A minibinder for peptide chain release factor 2

The target is peptide chain release factor 2 from Roseobacter denitrificans, a bacterial protein that ends translation at stop codons. The binding site spans a sheet of beta strands, nearby loops and an adjoining helix, and it mixes aromatic, polar and charged side chains.

Target sequence: MRADVQNTIEKIQKSLDLLAQRLDVETAPYRLEEFNARVEDPTLWDDPDAAQKLMRERQMLVDAMATHDSIKQEMADNIELIELGEMEDDADVVSDAENALRALEETAAKKELEALLDGEADSNDTFLEVNAGAGGTESCDWASMLARMYVRWAEKKGYKVELQSMSDGDEAGIKSATYKITGLNAYGWLKSESGVHRLVRISPFDSAAKRHTSFSSVWVYPVVDDNIDIEVNPADIRIDTYRSSGAGGQHVNTTDSAVRITHHPTGIVVTSSEKSQHQNRDIAMKALKSRLYQLELDRRNAAINEAHENKGDAGWGNQIRSYVLQPYQMVKDLRTNFETSDTKGVLDGDLDGFMAATLALDASGKTRAEAQNG

The binder has 65 residues arranged in three helices.

Starting sequence: RISFTERYFQGMQQLHRDFFEAMEEAVESSDDDDDDEDDRYDAFFNSETMRGFNEQFREFFRSLR

The predicted pose of the binder on its target:
Amino acid sequence: MRADVQNTIEKIQKSLDLLAQRLDVETAPYRLEEFNARVEDPTLWDDPDAAQKLMRERQMLVDAMATHDSIKQEMADNIELIELGEMEDDADVVSDAENALRALEETAAKKELEALLDGEADSNDTFLEVNAGAGGTESCDWASMLARMYVRWAEKKGYKVELQSMSDGDEAGIKSATYKITGLNAYGWLKSESGVHRLVRISPFDSAAKRHTSFSSVWVYPVVDDNIDIEVNPADIRIDTYRSSGAGGQHVNTTDSAVRITHHPTGIVVTSSEKSQHQNRDIAMKALKSRLYQLELDRRNAAINEAHENKGDAGWGNQIRSYVLQPYQMVKDLRTNFETSDTKGVLDGDLDGFMAATLALDASGKTRAEAQNG
Amino acid sequence: RISFTERYFQGMQQLHRDFFEAMEEAVESSDDDDDDEDDRYDAFFNSETMRGFNEQFREFFRSLR
Repeated sequence: MRADVQNTIEKIQKSLDLLAQRLDVETAPYRLEEFNARVEDPTLWDDPDAAQKLMRERQMLVDAMATHDSIKQEMADNIELIELGEMEDDADVVSDAENALRALEETAAKKELEALLDGEADSNDTFLEVNAGAGGTESCDWASMLARMYVRWAEKKGYKVELQSMSDGDEAGIKSATYKITGLNAYGWLKSESGVHRLVRISPFDSAAKRHTSFSSVWVYPVVDDNIDIEVNPADIRIDTYRSSGAGGQHVNTTDSAVRITHHPTGIVVTSSEKSQHQNRDIAMKALKSRLYQLELDRRNAAINEAHENKGDAGWGNQIRSYVLQPYQMVKDLRTNFETSDTKGVLDGDLDGFMAATLALDASGKTRAEAQNG
Repeated sequence: RISFTERYFQGMQQLHRDFFEAMEEAVESSDDDDDDEDDRYDAFFNSETMRGFNEQFREFFRSLR
């Protein structure tokens, strides 16, 4: 068996070991059995929201077990095909199995990183904003370079990218740009890109040809207002009718047409005092749904902000990555110490190494200071 | 009228603008323009001013709850 194929097999095995660890493969069958028992409980659907959550958790476990087992079996099958093809002097069988293993390595690496995307919002679409720092045209050019880098990354990954807003720089570049990036796990991949990005180069905008340091910031926030479905349980509300007292204006012979809706679980009270009781019920119900929508949006944002507060001393304005183009070429992540000399590749969107290192650090619970010392 | 997301990004843009202005003022006020510019930026990132801005960022996130 060739050394490069053995390397591929070793990489697949490392991915399987991580997936097995995250899944806790020794206990997974017992946890699935417990889920199955809960799903079959006839009282489960007395609380539909709890039932849906349980069904989702069960399905996630089933899918994780299937993924691990499928990769393991496919690797074993292709190893056997290589051994058989070598014994039979069948170069086509060997080549096909080697190509299947190379494809499997890529699949396994993707699944390994997806297993690290376990935050509540990680699966969401995301917004990404780039802002030029102070320093005039150089910082605006840097911001435009960062914007291009993330657009290139997103397109290579198959994400949909939509420019939401842009403010041009005075002479070149951009002062700011905001993008919506749509696709599974867009937020989870990009969330660690938030922070201050330092550029060091000989500036094309400085006639002295002097080494210049400039900054731009990147901010990533998940799309949270998608897929909020507010259902009002009629048992949770009380609808009252009453006569609206007041100056009245153009209202003649109004009766008890004003409507008040009280939502007991939240304490929200909404009213409508137009001419028609039927119209007032509709208006008040829409107002209640709007208030409940805002409450759910506030809850989702609070959960995201709480997760961000758990990132330790990295801070929201801290420098996270340094890009040096002259006199040498180096991109270094200050959180993980991951680095590369391929500055052109990075600025063209080759970010997977940086993202993988940051996700792995966050999953281990290590602080930025410990990573720098280690 | 404006969405939560628009309020969020407008607030973040203002905070980052204030942050970058304070950083450049601190680095510029130091005196010499020799090759220790990176040391001055690194000193700013460890300063009390920087810690103050980190608290402002956290307060902004809390205010969105």

All structures and binding effects described here are computed, and none has been measured. Each trial alters the incumbent, the best design so far, and is compared with it. Positions up to 65 below belong to the binder, and all higher numbers belong to the target.

1. The first trial pairs p.Thr5Gln with p.Phe61Leu. Thr5, in helix 1, rests on target Phe127, while Phe61, in helix 3, touches Asn305 and Trp316. Predicted binding is reduced, and the starting design stays. The binder shifts, bringing Gln5 against target Thr266 and Leu295 and leaving Leu61 without a stable partner. Binder Phe9 also leaves Phe127, and Arg65 loses its salt bridge to Glu309. Disturbance at both ends of the chain may explain the result, but neither change can be blamed alone.

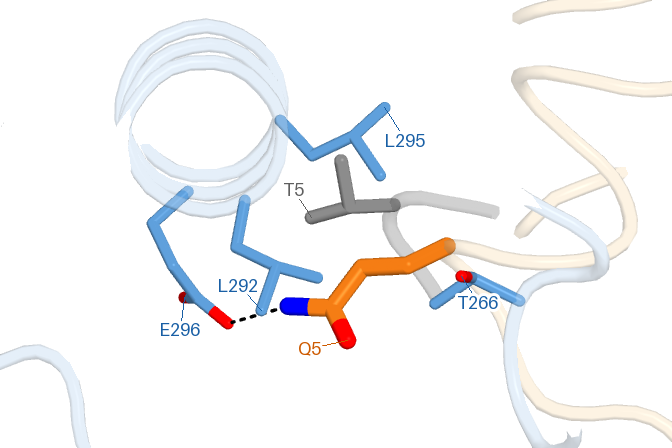
The p.Thr5Gln change, with the old binder overlaid on the new pose, showing the old side chain in gray, the new one in orange and target Thr266, Leu292, Leu295 and Glu296 in blue. These views use one predicted model apiece and draw its polar contacts as dashes; the discussion ignores those that don't recur across predictions.

2. Two aromatic residues become polar in p.Phe9Ser and p.Tyr41Lys. Phe9, in helix 1, lies against target Phe127 and Glu129, and Tyr41, in helix 2, against Thr213 and Phe215. The modelled interaction gets weaker, so both changes are dropped. Ser9 hydrogen bonds to Glu129, while Lys41 keeps the tyrosine's neighbours and bonds to the backbone of Thr213. These hydrogen bonds probably fail to repay the loss of ring surface, since polar groups can already make such bonds with water.

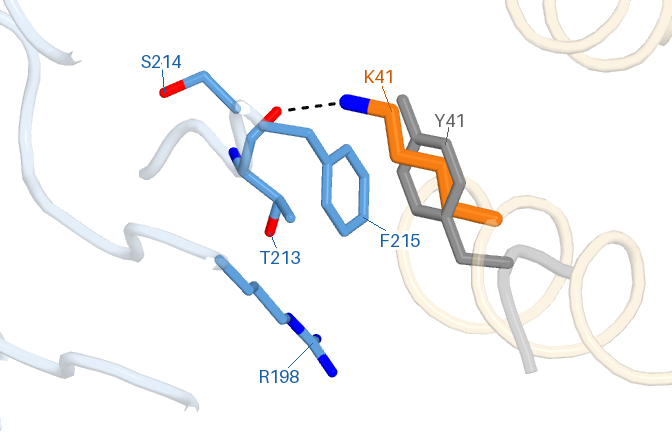
The p.Tyr41Lys change beside target Arg198, Thr213, Ser214 and Phe215.

3. Near the start of helix 1, p.Phe4Glu replaces a ring that sits against target Tyr221 and Asn301. The variant is a poorer predicted binder and is set aside. It cannot be placed reliably on the target, so the contacts of Glu4 are unknown. Plausibly, a charged carboxylate is a poor substitute for a hydrophobic ring beside Tyr221.

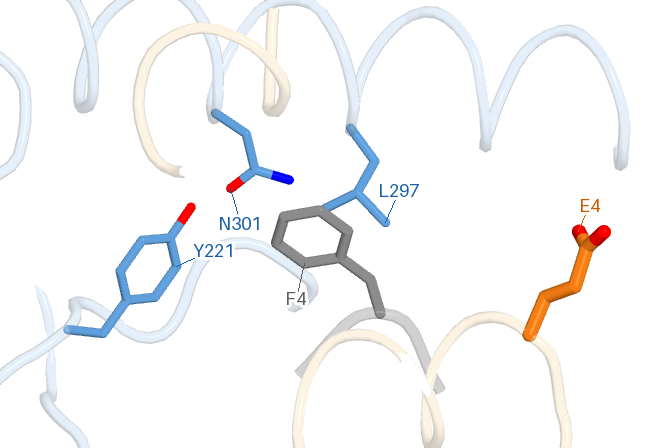
The p.Phe4Glu variant overlaid on the earlier pose, with target Tyr221, Leu297 and Asn301.

4. In the middle of helix 1, p.His16Phe removes a histidine that touches target Ser217 and hydrogen bonds to it. Predicted binding is essentially unchanged, and the incumbent stays. Phe16 contacts Ser217, Trp219 and Trp316, and binder Phe19 settles against Gly317. The extra nonpolar contact may roughly offset the lost hydrogen bond.

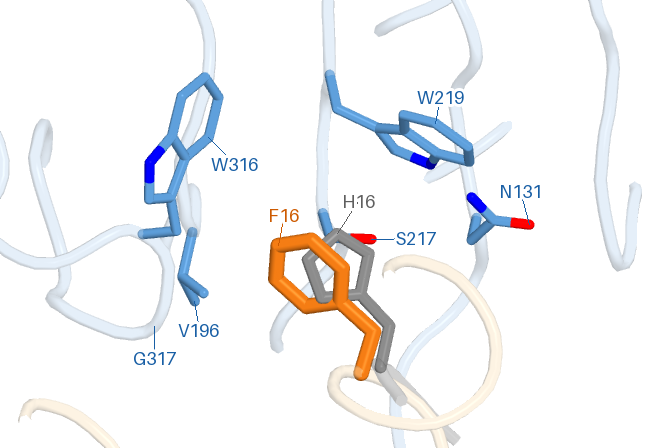
The p.His16Phe change among target residues including Ser217, Trp219 and Trp316.

5. The change p.Asp33Asn neutralises a binder loop residue that has no lasting contact with the target. The variant scores about level with the incumbent and is not kept. Asn33 also stays clear of the target, which likely explains the indifference. Binder His16 gains contact and a hydrogen bond with Trp219, without evident benefit.

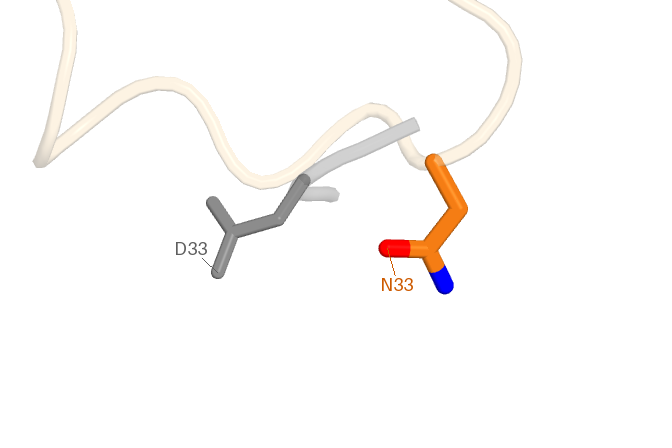
The p.Asp33Asn change, with the old binder overlaid on the new pose and no target residue near enough to draw.

6. This trial combines p.His16Phe with p.Phe19Met, a turn further along helix 1. His16 hydrogen bonds to target Ser217, and Phe19 only grazes Val196 and Gly317. Predicted binding is improved, and both changes enter the incumbent. Phe16 rests on Ser217 and Met19 on Gly317. Elsewhere, binder Glu24 and Asn54 gain hydrogen bonds to the backbones of Gly135 and Trp316, respectively. Flexible methionine may fit against the target loop better than a rigid ring. Because p.His16Phe alone makes little difference, the gain seems to need Met19, either by itself or together with Phe16.

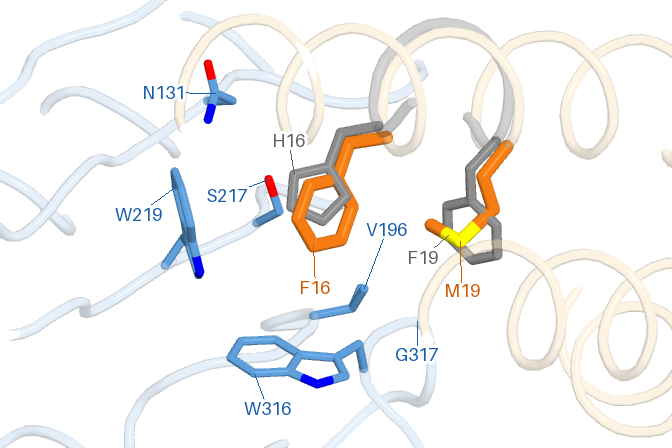
The p.His16Phe and p.Phe19Met changes near target Val196, Ser217, Trp219, Trp316 and Gly317.

7. Next come p.Thr5Leu and p.Phe20Ile, both in helix 1. Thr5 touches target Phe127, and Phe20 spreads across Gly133, Val196, Phe215 and Ser217. The pair is predicted to weaken binding greatly and is discarded. Leu5 still meets Phe127, but Ile20 touches Gly133, Ala134 and Phe215 without reaching Val196 or Ser217. The binder moves, and its Phe4 parts from Asn301. A shorter, branched side chain probably cannot fill the ring's space, although Leu5 may share responsibility.

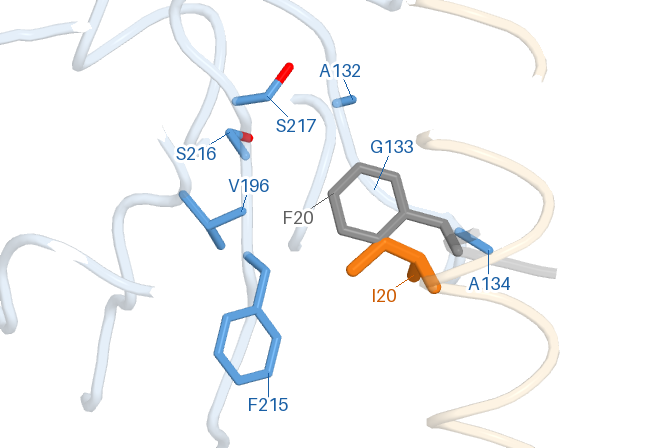
The p.Phe20Ile change with target Gly133, Ala134, Val196, Phe215 and Ser217.

8. The changes p.Tyr8His and p.Asp38Tyr alter separate patches. Tyr8, in helix 1, lies on target Trp219 and Tyr221, while Asp38, in helix 2, forms a salt bridge with Arg198 and a hydrogen bond with Thr213. The variant scores below the incumbent, which stays. In a shifted pose, His8 only brushes Trp219, Tyr38 leans on Arg198 without pairing its charge, and binder Arg62 loses its salt bridge to Glu309. Lost aromatic contact, lost charge pairing or both could be the cause.

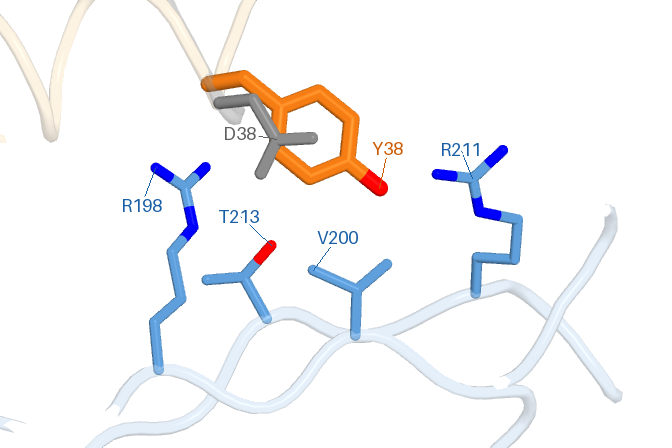
The p.Asp38Tyr change beside target Arg198, Val200, Arg211 and Thr213.

9. Here p.Phe61Leu is tried alone, replacing a ring that now touches target Asn305, His308 and Trp316. The modelled interaction gets stronger, and Leu61 is carried forward. It sits along the target helix at Asn305, His308 and Glu309. Binder Leu15 and Phe16 gain contact with Trp316, and Phe9 with Tyr221, though the backbone hydrogen bonds from trial 6 are lost. The smaller residue may let helix 1 settle closer to the target's aromatic rings. The same change is part of the weaker predicted binder in trial 1, so its value probably depends on the surrounding sequence.

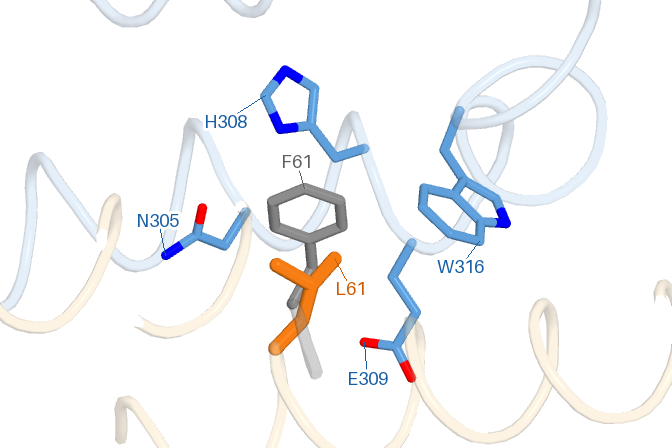
The p.Phe61Leu change with target Asn305, His308, Glu309 and Trp316.

10. This trial joins p.Thr5Gln to p.Phe57Met. Thr5 contacts target Phe127, and Phe57, in helix 3, touches both Trp219 and Trp316. Predicted binding is reduced, and neither change is kept. Gln5 remains on Phe127, while Met57 meets Trp316 and Gly317 but leaves Trp219. Binder Tyr8 loses its hydrogen bond to Trp219, and Leu15 its contact with Trp316. Removing a ring that links the tryptophans is a plausible cause, though this pair alone cannot establish it.

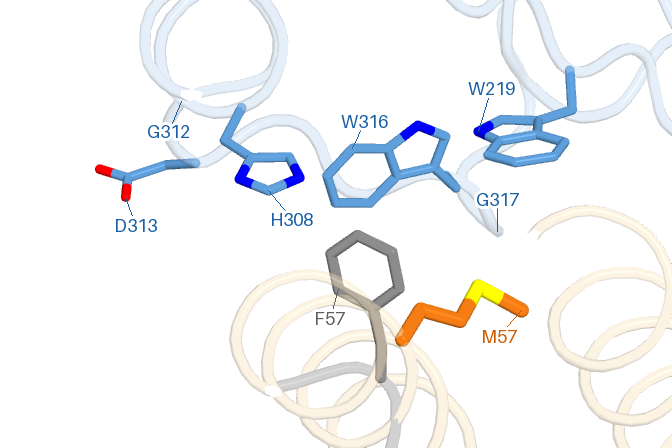
The p.Phe57Met change near target Trp219, His308, Trp316 and Gly317.

11. In helix 3, p.Asn54Tyr enlarges a residue that hydrogen bonds to target Trp316. The result is a poorer predicted binder, so Asn54 stays. Tyr54 lies against Trp316 and hydrogen bonds to Asn318 instead. These contacts look reasonable and do not clearly explain the decline.

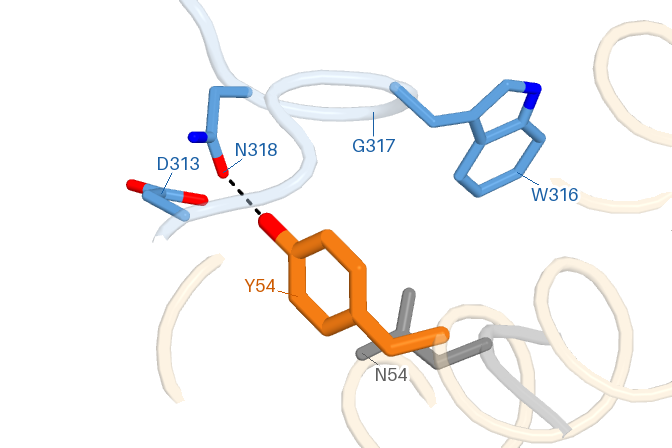
The p.Asn54Tyr change beside target Asp313, Trp316, Gly317 and Asn318.

12. Now p.Thr5Gln is tested by itself, lengthening the side chain that rests on target Phe127. Predicted binding is about the same, and the incumbent keeps Thr5. Gln5 preserves that contact, although binder Phe9 loses touch with Trp219. Either polar side chain appears acceptable here. The variant carries both changes from trial 1, which suggests that Phe16 and Met19 alter how that pair is accommodated.

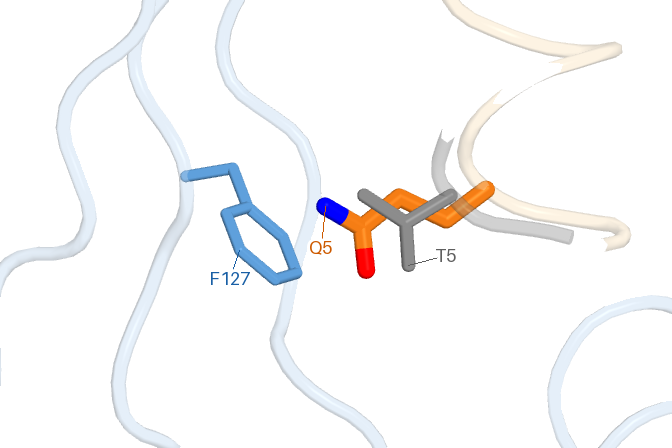
The p.Thr5Gln change next to target Phe127.

13. The change p.Thr5Gln returns alongside p.Leu64Ile. Thr5 sits on target Phe127, and Leu64, at the end of helix 3, only skims Asn305. The modelled interaction is effectively unchanged, and neither change is adopted. Gln5 still touches Phe127, and Ile64 is as marginal as the leucine. Position 64 is probably too peripheral for so conservative a swap to matter.

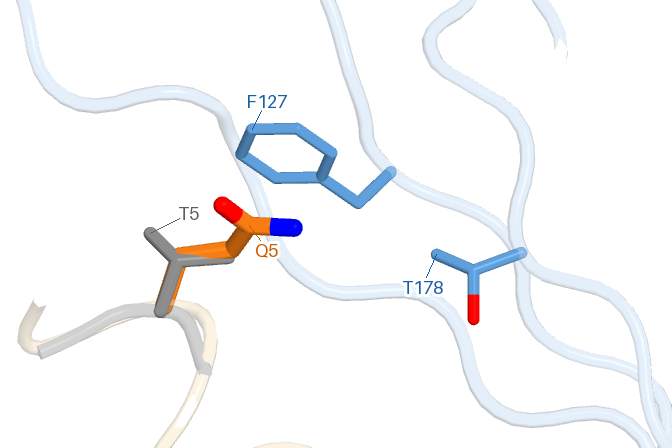
The p.Thr5Gln change with target Phe127 and Thr178.

14. On its own, p.Phe57Met replaces the ring that contacts target Trp219 and Trp316. The variant scores far below the incumbent and is rejected. Met57 again touches Trp316 and Gly317, while binder Tyr8 loses its hold on Trp219 and Leu15 leaves Trp316. This isolates the cost of the change and suggests that Phe57 organises a cluster of nonpolar side chains around the tryptophans. Why the penalty is smaller alongside Gln5 in trial 10 is uncertain.

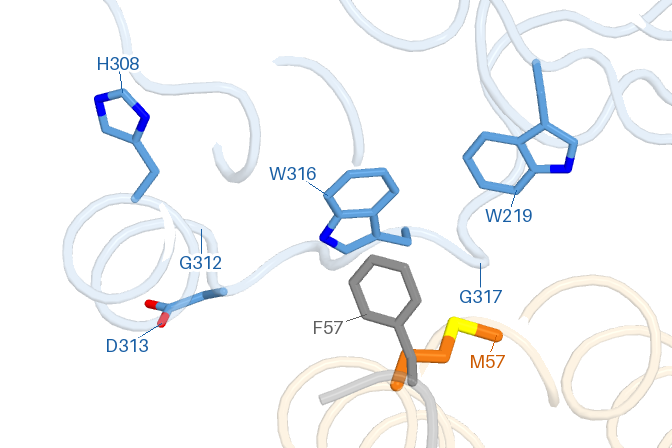
The p.Phe57Met change among target Trp219, His308, Asp313, Trp316 and Gly317.

The best design overall is the incumbent from trial 9, which carries p.His16Phe, p.Phe19Met and p.Phe61Leu. It is a far better predicted binder than the starting design, and its interface is modelled with confidence.

Final sequence: RISFTERYFQGMQQLFRDMFEAMEEAVESSDDDDDDEDDRYDAFFNSETMRGFNEQFREFLRSLR

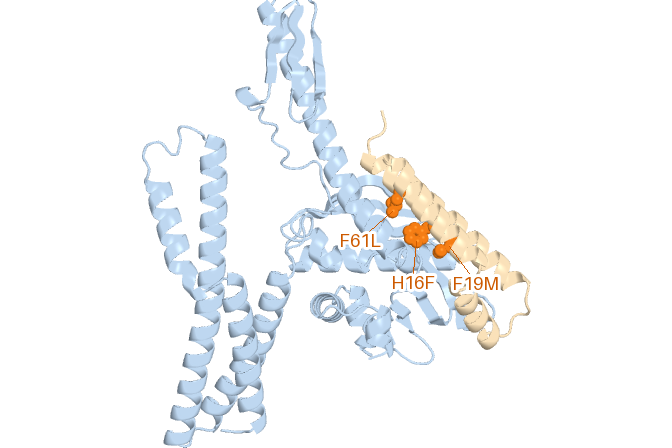
The whole final complex, with the target in pale blue, the binder in pale orange and side chains that differ from the start as orange spheres.

For this target, the predictions favor a broad aromatic face. On binder helix 1, Phe4, Tyr8 and Phe9 together cover target Phe127, Trp219 and Tyr221, and Phe20 fills the patch around Val196 and Phe215. Tyr41 on helix 2 also meets Phe215, while Phe57 on helix 3 links Trp219 and Trp316. Single changes support the rings at positions 4 and 57, whereas the evidence for the others comes from pairs.

Around that face, the models favor complementary charges: binder Asp38 and Asp42 against target Arg198, Arg58 against Asp313, and Arg62 against Glu309. Of these, only Asp38 is varied, and never alone. Near the Trp316 loop and the target helix, fit seems to matter more than size, with the predictions favoring methionine at 19 alongside phenylalanine at 16, asparagine at 54 and leucine at 61. Positions 5, 33 and 64 can tolerate mild changes. What the predictions advise against is trading the main interface rings for polar, shorter or more flexible side chains, or putting a bulky ring in place of the small polar residue at 54 and possibly at 38.